Single Edits to a Nanobody Against a Cervid UPAR/Ly6 Domain-Containing Protein

The target is a UPAR/Ly6 domain-containing protein from Cervidae, and the sequence used may be one domain of it: MILLPIVLMTLECFQCYRVNASGVCESRGGTCQTKENQQCFLRKIYEGGKLSYGHQGCSQLCIPMKLFNLNITVEYKCCQDSPLCNKF
The binder is a nanobody, with residues numbered sequentially along the chain rather than by an antibody scheme, and it starts as: QVQLVESGGGLVQAGGSLRLSCAASGRVSRIFETGWFRQAQGKEREFVATIFYIGDITYYTNSVKGRFTISRDDATNTVYLQMNSLKPEDTAIYYCAAEADSDDDDDEDGDLSEYWGQGTQVTVSS

Predicted complex (target, then binder):
């Protein structure tokens, strides 16, 4: 009999290729399950200081940060504390 | 969909330089981010550097900041990691990874997926 590590092996996340500025998924939305070393992520893209769109999903590439250049800001949230924690 | 191939690794003396390449093929117009990770023998894989294609915004782990530069060439669909002032501690297998649209169909955007290369060895001798 194998005891499963209960909630610590995978996490359900929102998955959306394109979330609009109002927080609505304009693509085929859904969920994903995190795999080895993945977290839920939420990425918000600001253009000219105005929220333009975002992404949600599961990623091993997620590094929590906020980055700037002249006209673009990327806010990157990573979480693994609860299911669907990457709500827009 | 997207395939990534690393190249440019090798053996170099401390203080030397190498440039790694990550060439993307397949559905390359839908890549949003490419980054470099490394794994030294007996250690966990760690983040090195990343570039977001929107705005070419870059970010580096502290141990490589000022020594490594990530860049991309849109014409060749290649991301580079220029590694200067190399130290023995930089010895590792270097992997590139990209986040891109996984949808095979042309009619709608799909899910975001991660793609990984097979790695290229960098060895820095003292």
């Amino acid at each position: 009999m194998i005891l499963l590590p209960i909630v610590l092996m995978t996490l359900e996340c929102f998955q959306c290729y394109r979330v609009n500025a109002s927080g609505v998924c304009e693509s085929r939305g859904g969920t994903c399950q995190t795999k080895e070393n993945q977290q839920c992520f939420l990425r918000k893209i600001y253009e000219g200081g105005k929220l333009s769109y975002g992404h949600q999903g599961c990623s091993q590439l997620c590094i929590p940060m906020k980055l700037f250049n002249l006209n673009i800001t990327v806010e990157y949230k990573c979480c693994q504390d609860s299911p669907l924690c990457n709500k827009f | 969909q997207v395939q990534l191939v690393e190249s440019g690794g090798g053996l170099v003396q401390a203080g030397g330089s190498l440039r790694l390449s990550c060439a993307a093929s397949g559905r390359v117009s839908r890549i949003f981010e490419t980054g470099w990770f490394r794994q030294a023998q007996g250690k966990e894989r760690e983040f090195v550097a990343t570039i977001f294609y929107i705005g070419d915004i870059t970010y580096y782990t502290n141990s490589v900041k000022g020594r490594f530069t990530i860049s991309r060439d849109d014409a060749t669909n290649t991301v580079y990691l220029q590694m200067n002032s190399l130290k023995p501690e930089d010895t590792a297998i270097y992997y590139c990874a990209a986040e891109a649209d996984s949808d095979d169909d042309d009619d709608e955007d799909g899910d975001l997926s991660e793609y990984w290369g097979q790695g290229t060895q960098v060895t820095v001798s003292s």
Every structure and every outcome described here is computed; none comes from a binding experiment.

The first design makes the edit Leu112Arg in CDR3 of the binder. In the starting design, which is the first incumbent, Leu112 packs against the target's Tyr17, Phe41 and His55. Predicted binding is reduced, and the starting design remains the incumbent. Arg112 keeps contact with His55 and forms a hydrogen bond to it, but it sits near the target's Arg43, and the packing on Tyr17 and Phe41 is gone. Binder residues Phe32 and Asp101 also lose Tyr17, and Asp111 loses Gln15. The likely reason is that a positive charge is poorly placed beside Arg43.

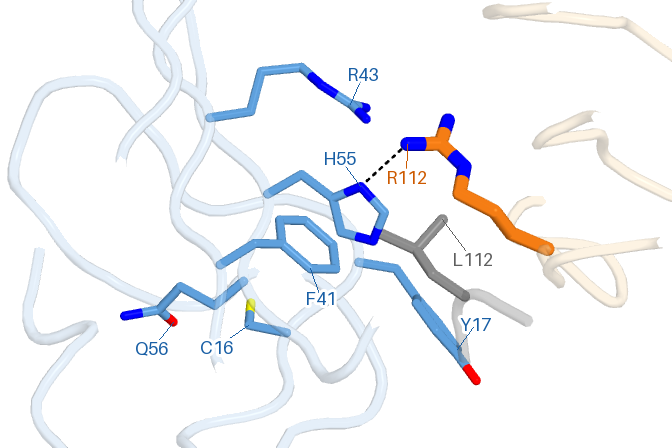
Close-up of Leu112Arg, with the old side chain in gray, the new one in orange and target residues including Tyr17, Phe41, Arg43 and His55 in blue. Here and below, any dashes link polar atoms that lie close in one sampled model; the text goes by what most predictions agree on, which may be fewer bonds.

The next design carries Asp111Arg, also in CDR3. The incumbent's Asp111 packs on the target's Gln15. Predicted binding is unchanged, so the edit is not carried forward. Arg111 still packs on Gln15, while the nearby Asp109 of the binder loses its contact with Tyr17. Gln15 is polar but uncharged, which may be why reversing the charge of its partner matters so little.

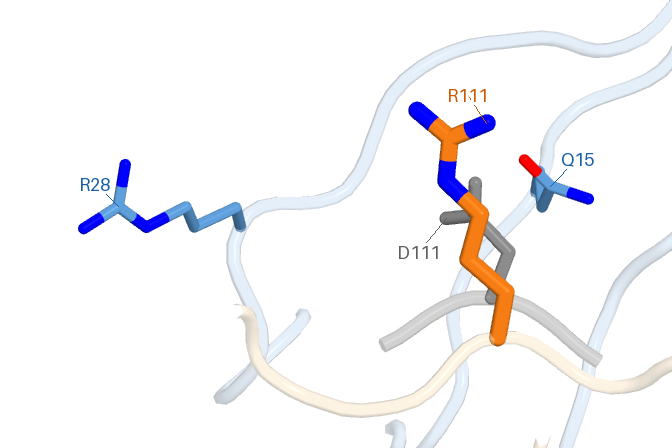
Close-up of Asp111Arg, with target residues Gln15 and Arg28.

In CDR2, the edit Ile54Pro replaces a side chain that packs on the target's Ile72. The edit is predicted to be harmless, and the incumbent stays in place. Pro54 makes only slight contact with Tyr53 and Ile72 of the target, and Asp109, far away in CDR3, no longer packs on Tyr17. The contact between Ile54 and Ile72 is hydrophobic but small, and probably contributes little by itself.

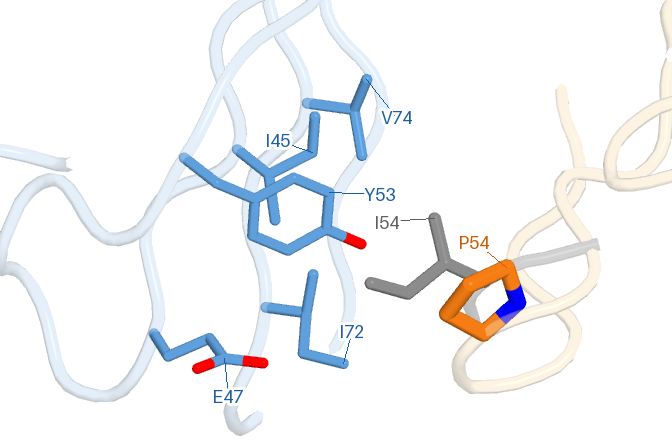
Close-up of Ile54Pro, with target residues Ile45, Glu47, Tyr53, Ile72 and Val74.

Glu99Val then changes a CDR3 residue that forms a salt bridge with the target's Arg43. Predicted binding is strongly reduced, and the incumbent keeps Glu99. With Val99 the model no longer settles on a reliable placement of the binder, so there are no new contacts to interpret. Val is uncharged and cannot pair with Arg43, and the loss of that salt bridge is the likely cause.

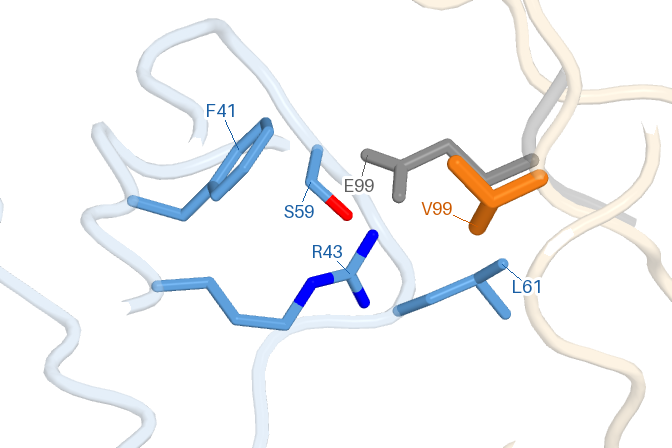
Close-up of Glu99Val, with target residues Phe41, Arg43, Ser59 and Leu61.

The following design has Asp109Glu, a change that keeps the negative charge and lengthens the side chain. Asp109 lies in the acidic stretch of CDR3 and packs on the target's Tyr17. Predicted binding stays level with the incumbent, which is retained. Glu109 still packs on Tyr17 and adds contact with Ser27 of the target. The longer side chain gains a neighbor, yet the chemistry is nearly the same, and the extra contact appears to be worth little.

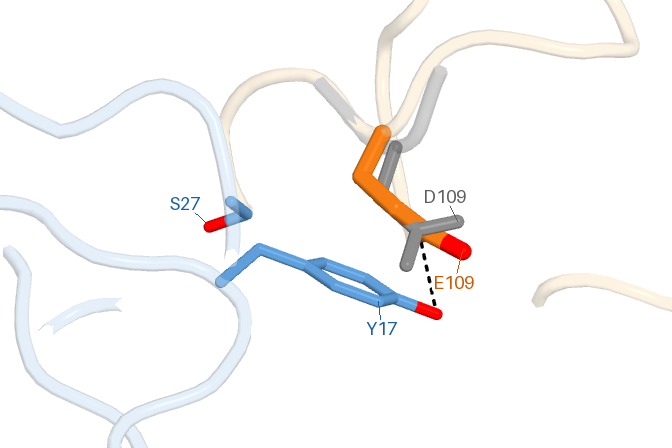
Close-up of Asp109Glu, with target residues Tyr17 and Ser27.

Position 111 is edited again, this time as Asp111Thr, which removes the charge instead of reversing it. As before, the incumbent's Asp111 packs on the target's Gln15. This edit too is predicted to be harmless, and it is not adopted. Thr111 keeps the packing on Gln15, and the binder's Asp109 shifts its contact from Tyr17 to Arg28. Asp, Arg and Thr all reach Gln15 here, which suggests that the contact does not depend on the charge at this position.

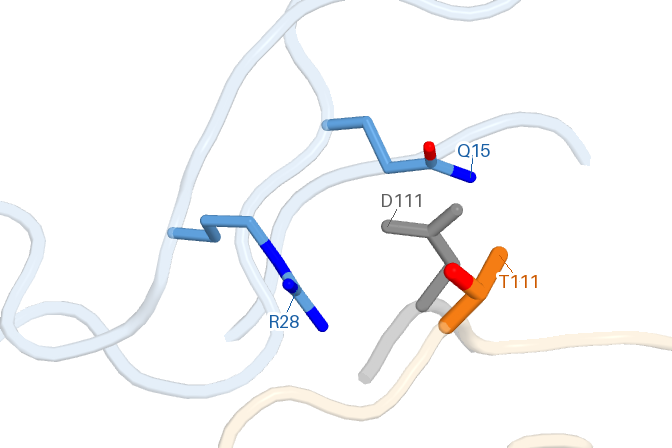
Close-up of Asp111Thr, with target residues Gln15 and Arg28.

Glu114Leu alters the end of CDR3, where the incumbent's Glu114 is densely engaged. It hydrogen-bonds to Gln38 and Ser59 of the target and to the backbone of Gln60 and Leu61, and it packs on Ser59, Gln60 and Leu61. Predicted binding falls sharply, and Glu114 is kept. No trustworthy arrangement of the complex emerges with Leu114, so its contacts cannot be read. Leu has no polar group in its side chain to replace those hydrogen bonds, which probably explains much of the loss.

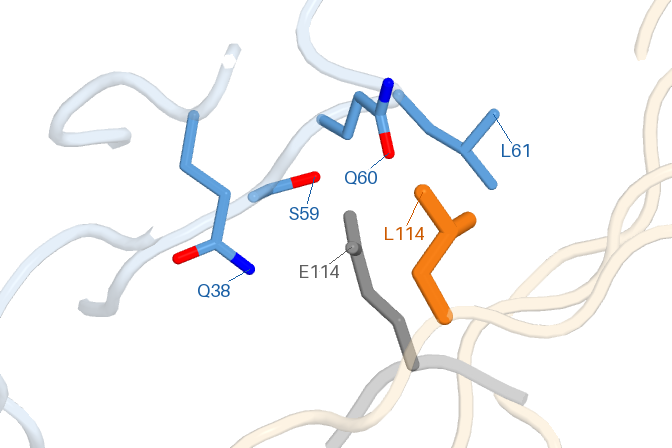
Close-up of Glu114Leu, with target residues Gln38, Ser59, Gln60 and Leu61.

At the same position, Glu114Val introduces a smaller aliphatic side chain in place of the Glu that bonds to Gln38, Ser59 and the backbone of Gln60 and Leu61. This edit is predicted to be very harmful, and the incumbent is again unaltered. The model fails to place the binder with confidence, just as with Leu. Val is equally unable to form side-chain hydrogen bonds, so the shared lack of polarity is a more likely cause than size.

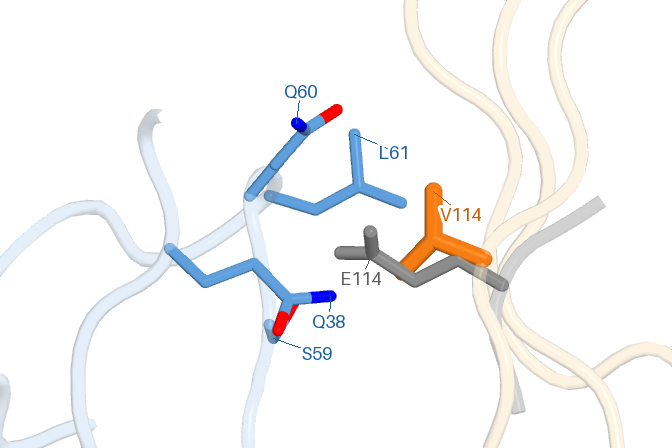
Close-up of Glu114Val, with target residues Gln38, Ser59, Gln60 and Leu61.

Ile57Leu returns to CDR2 and exchanges one aliphatic side chain for another of the same size but different shape. Ile57 packs on Leu67, Phe68, Asn69 and Ile72 of the target. Predicted binding is improved, and the design with Leu57 becomes the incumbent. Leu57 keeps all four contacts and adds Val74. Elsewhere the binder's Ile54 loses Ile72, and Glu114 loses its hydrogen bond to Gln38. The added hydrophobic contact with Val74 may account for the gain, and it seems to outweigh those losses.

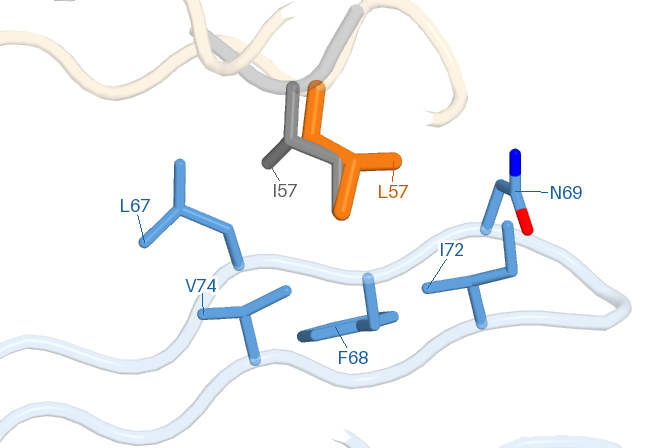
Close-up of Ile57Leu, with target residues Leu67, Phe68, Asn69, Ile72 and Val74.

With Leu57 in place, Gly110Arg adds a long, positively charged side chain to CDR3. Gly110 merely grazes the target's Tyr17. The edit is predicted to be helpful, and Arg110 joins Leu57 in the incumbent. Arg110 packs on Tyr17 and forms a hydrogen bond to it, while the binder's Phe32 now packs on Arg43. Gly has no side chain to offer, whereas Arg can both cover an aromatic ring and hydrogen-bond, which fits Tyr17 well.

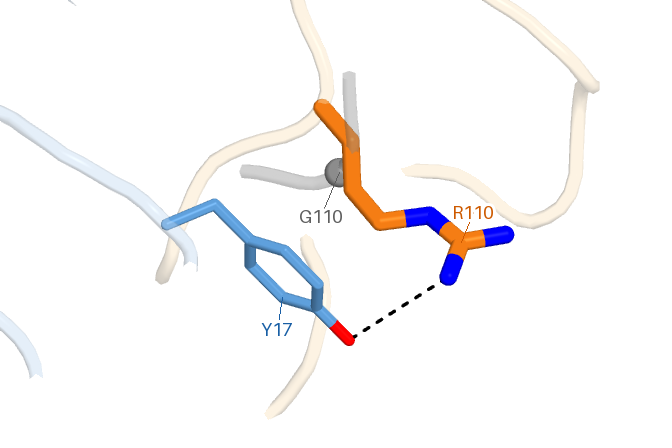
Close-up of Gly110Arg, with target residue Tyr17.

Phe32Leu tests CDR1, where Phe32 packs on the target's Arg43 in the new incumbent. The edit leaves predicted binding about where it was, and Phe32 stays. Leu32 has only marginal contact with Arg43 and His55. The aromatic ring is lost without a visible cost, so its packing on Arg43 is probably a minor contribution; the salt bridge from Glu99 to that same Arg remains the stronger kind of interaction.

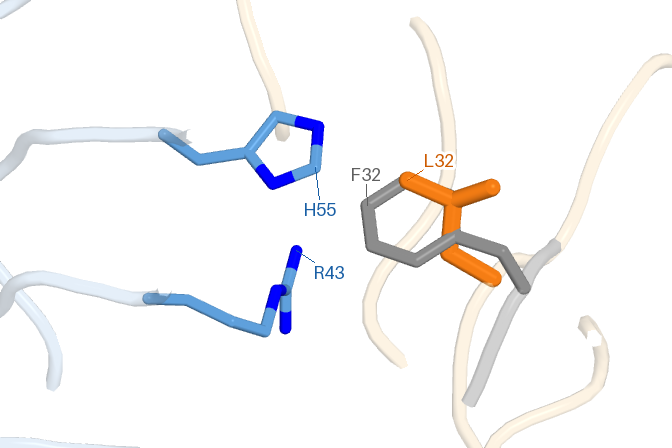
Close-up of Phe32Leu, with target residues Arg43 and His55.

Asp109Ser removes a charge from the acidic part of CDR3. In the current incumbent, Asp109 forms a salt bridge with the target's Arg28. Predicted binding is essentially unchanged, and Asp109 is retained. Ser109 has no lasting contact with the target. Losing a salt bridge would often be costly, but here it is not; other acidic residues nearby in the loop may make this one dispensable.

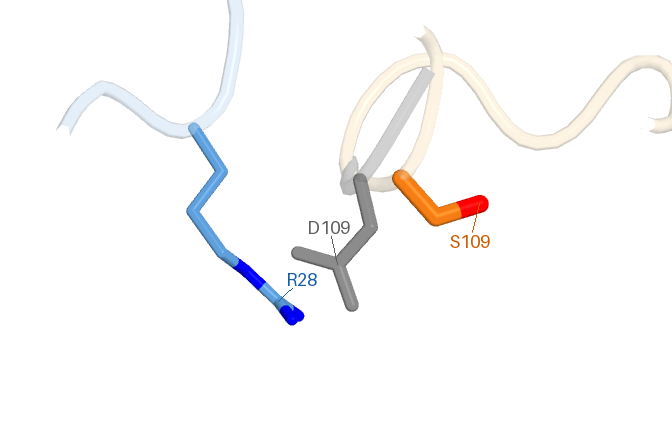
Close-up of Asp109Ser, with target residue Arg28.

The next edit, Phe52Leu, lies in CDR2, where the incumbent's Phe52 packs on Arg43 and Val74 of the target. Predicted binding is improved, and Leu52 is carried forward together with Leu57 and Arg110. Leu52 gives up Arg43, keeps Val74 and packs on Tyr76. Around it, the binder's Ile54 regains Ile72 while Leu57 lets it go. A smaller aliphatic side chain may suit this hydrophobic surface better than a bulky ring, although the number of contacts barely changes and does not fully explain the gain.

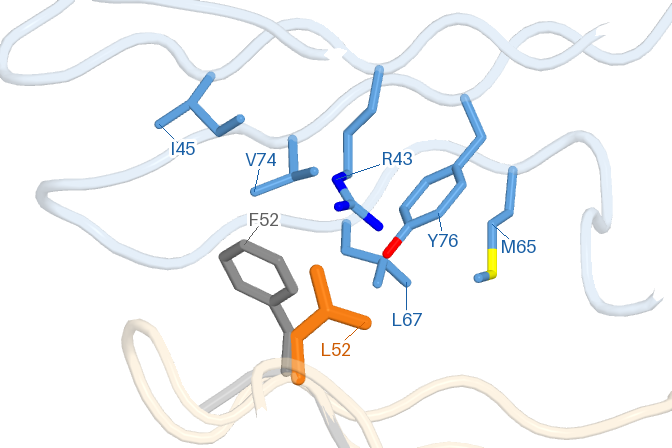
Close-up of Phe52Leu, with target residues Arg43, Ile45, Met65, Leu67, Val74 and Tyr76.

Glu114His revisits the end of CDR3 with a side chain that is still polar. Glu114 now hydrogen-bonds to the target's Ser59 and to the backbone of Gln60, and packs on Ser59, Gln60 and Leu61. The edit is predicted to be harmful, though less severely than Leu or Val at this position, and the incumbent is unchanged. His114 packs on Ser59 and Leu61 but forms no hydrogen bond, and the binder's Trp116 loses its own to Gln60. Polarity alone is apparently not enough if the hydrogen bonds made by Glu are not replaced.

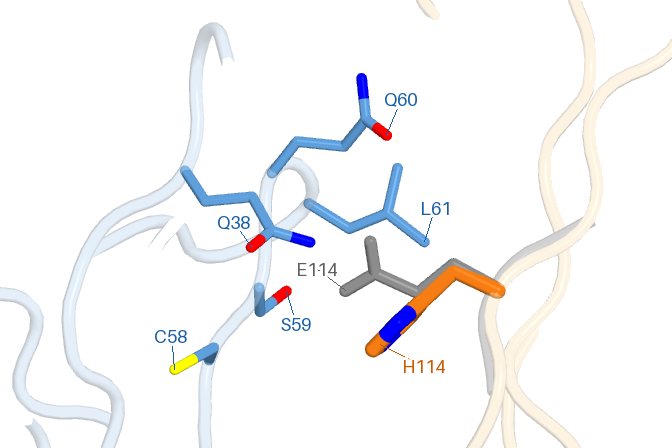
Close-up of Glu114His, with target residues Gln38, Cys58, Ser59, Gln60 and Leu61.

Thr58Ser trims one methyl group from a CDR2 side chain that lies at the margin of the interface, with only light contact to the target's Leu67. Predicted binding does not move, and Thr58 stays. Ser58 touches Leu67 just as lightly, and the neighboring Tyr59 of the binder gains packing on Ile63. A small change to a residue that does so little at the interface would be expected to have little effect.

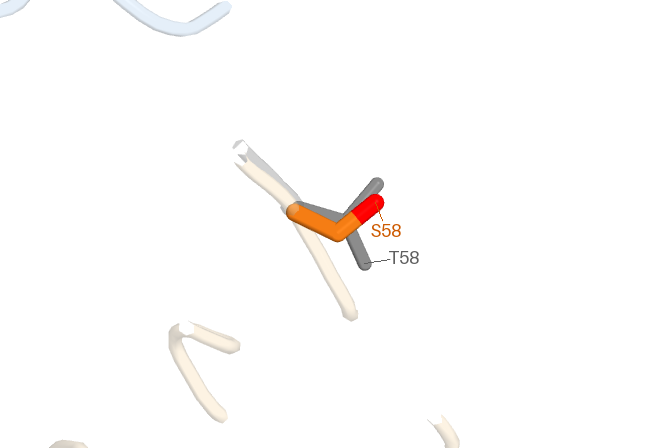
Close-up of Thr58Ser, with no target residue near enough to be drawn.

Leu57Phe takes the position already changed from Ile to Leu and makes it aromatic. The incumbent's Leu57 packs on Leu67, Phe68, Asn69 and Val74 of the target. The edit is predicted to be harmless but no better, and Leu57 is kept. Phe57 holds all four contacts and adds Ile72, and Tyr59 again gains Ile63. This hydrophobic patch seems to accept a larger side chain, but the added contacts bring no predicted benefit.

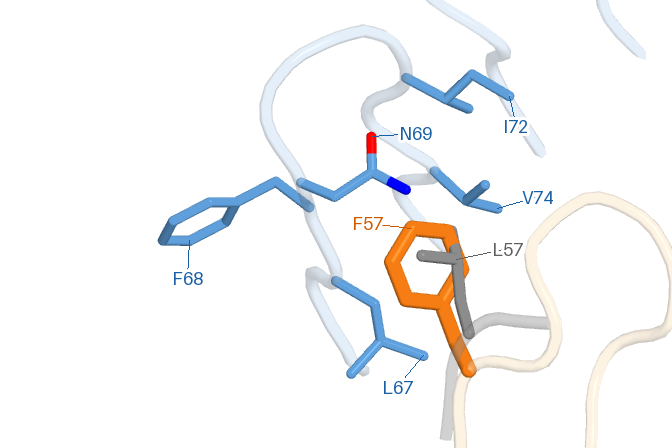
Close-up of Leu57Phe, with target residues Leu67, Phe68, Asn69, Ile72 and Val74.

The best design therefore carries three edits relative to the start, Phe52Leu, Ile57Leu and Gly110Arg, and its predicted binding is far better than that of the starting design. Its sequence is: QVQLVESGGGLVQAGGSLRLSCAASGRVSRIFETGWFRQAQGKEREFVATILYIGDLTYYTNSVKGRFTISRDDATNTVYLQMNSLKPEDTAIYYCAAEADSDDDDDEDRDLSEYWGQGTQVTVSS

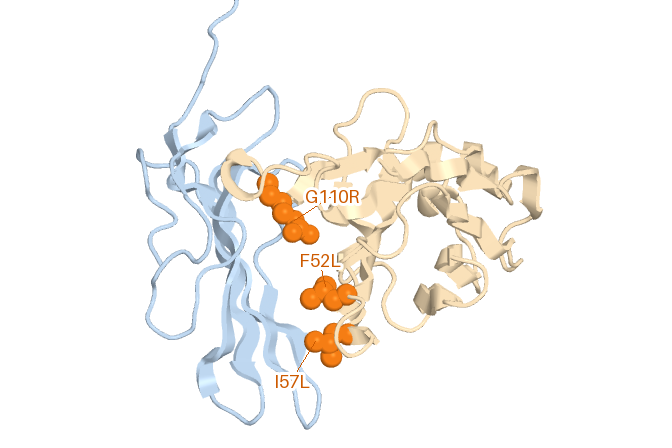
The whole final complex, with the target in pale blue, the binder in pale orange and the side chains that differ from the start as orange spheres.

Taken together, the predictions favor a binder that meets three kinds of surface on this target. The first is charged: Arg43 calls for an acidic partner, supplied by Glu99. Val in its place is predicted to be very harmful, and an added Arg at position 112, close to Arg43, is also unfavorable, so position 112 is better left as the hydrophobic Leu. Glu33 makes a salt bridge with Arg43 as well, but no edit tests it.

The second is the polar stretch of Ser59, Gln60 and Leu61, where position 114 needs Glu. Leu, Val and His all lower predicted binding, and none is seen to restore its hydrogen bonds.

The third is the hydrophobic surface around Leu67, Phe68, Ile72, Val74 and Tyr76. It favors Leu at positions 52 and 57; Phe at 57 is tolerated without further gain. Beside these surfaces, Tyr17 is well served by Arg at position 110, where Gly offers almost nothing.

Positions 32, 54, 58, 109 and 111 tolerate the substitutions tried, so they are less promising places to seek large gains. Each of the three favorable edits is judged on the incumbent of its moment, so its value in another background remains uncertain.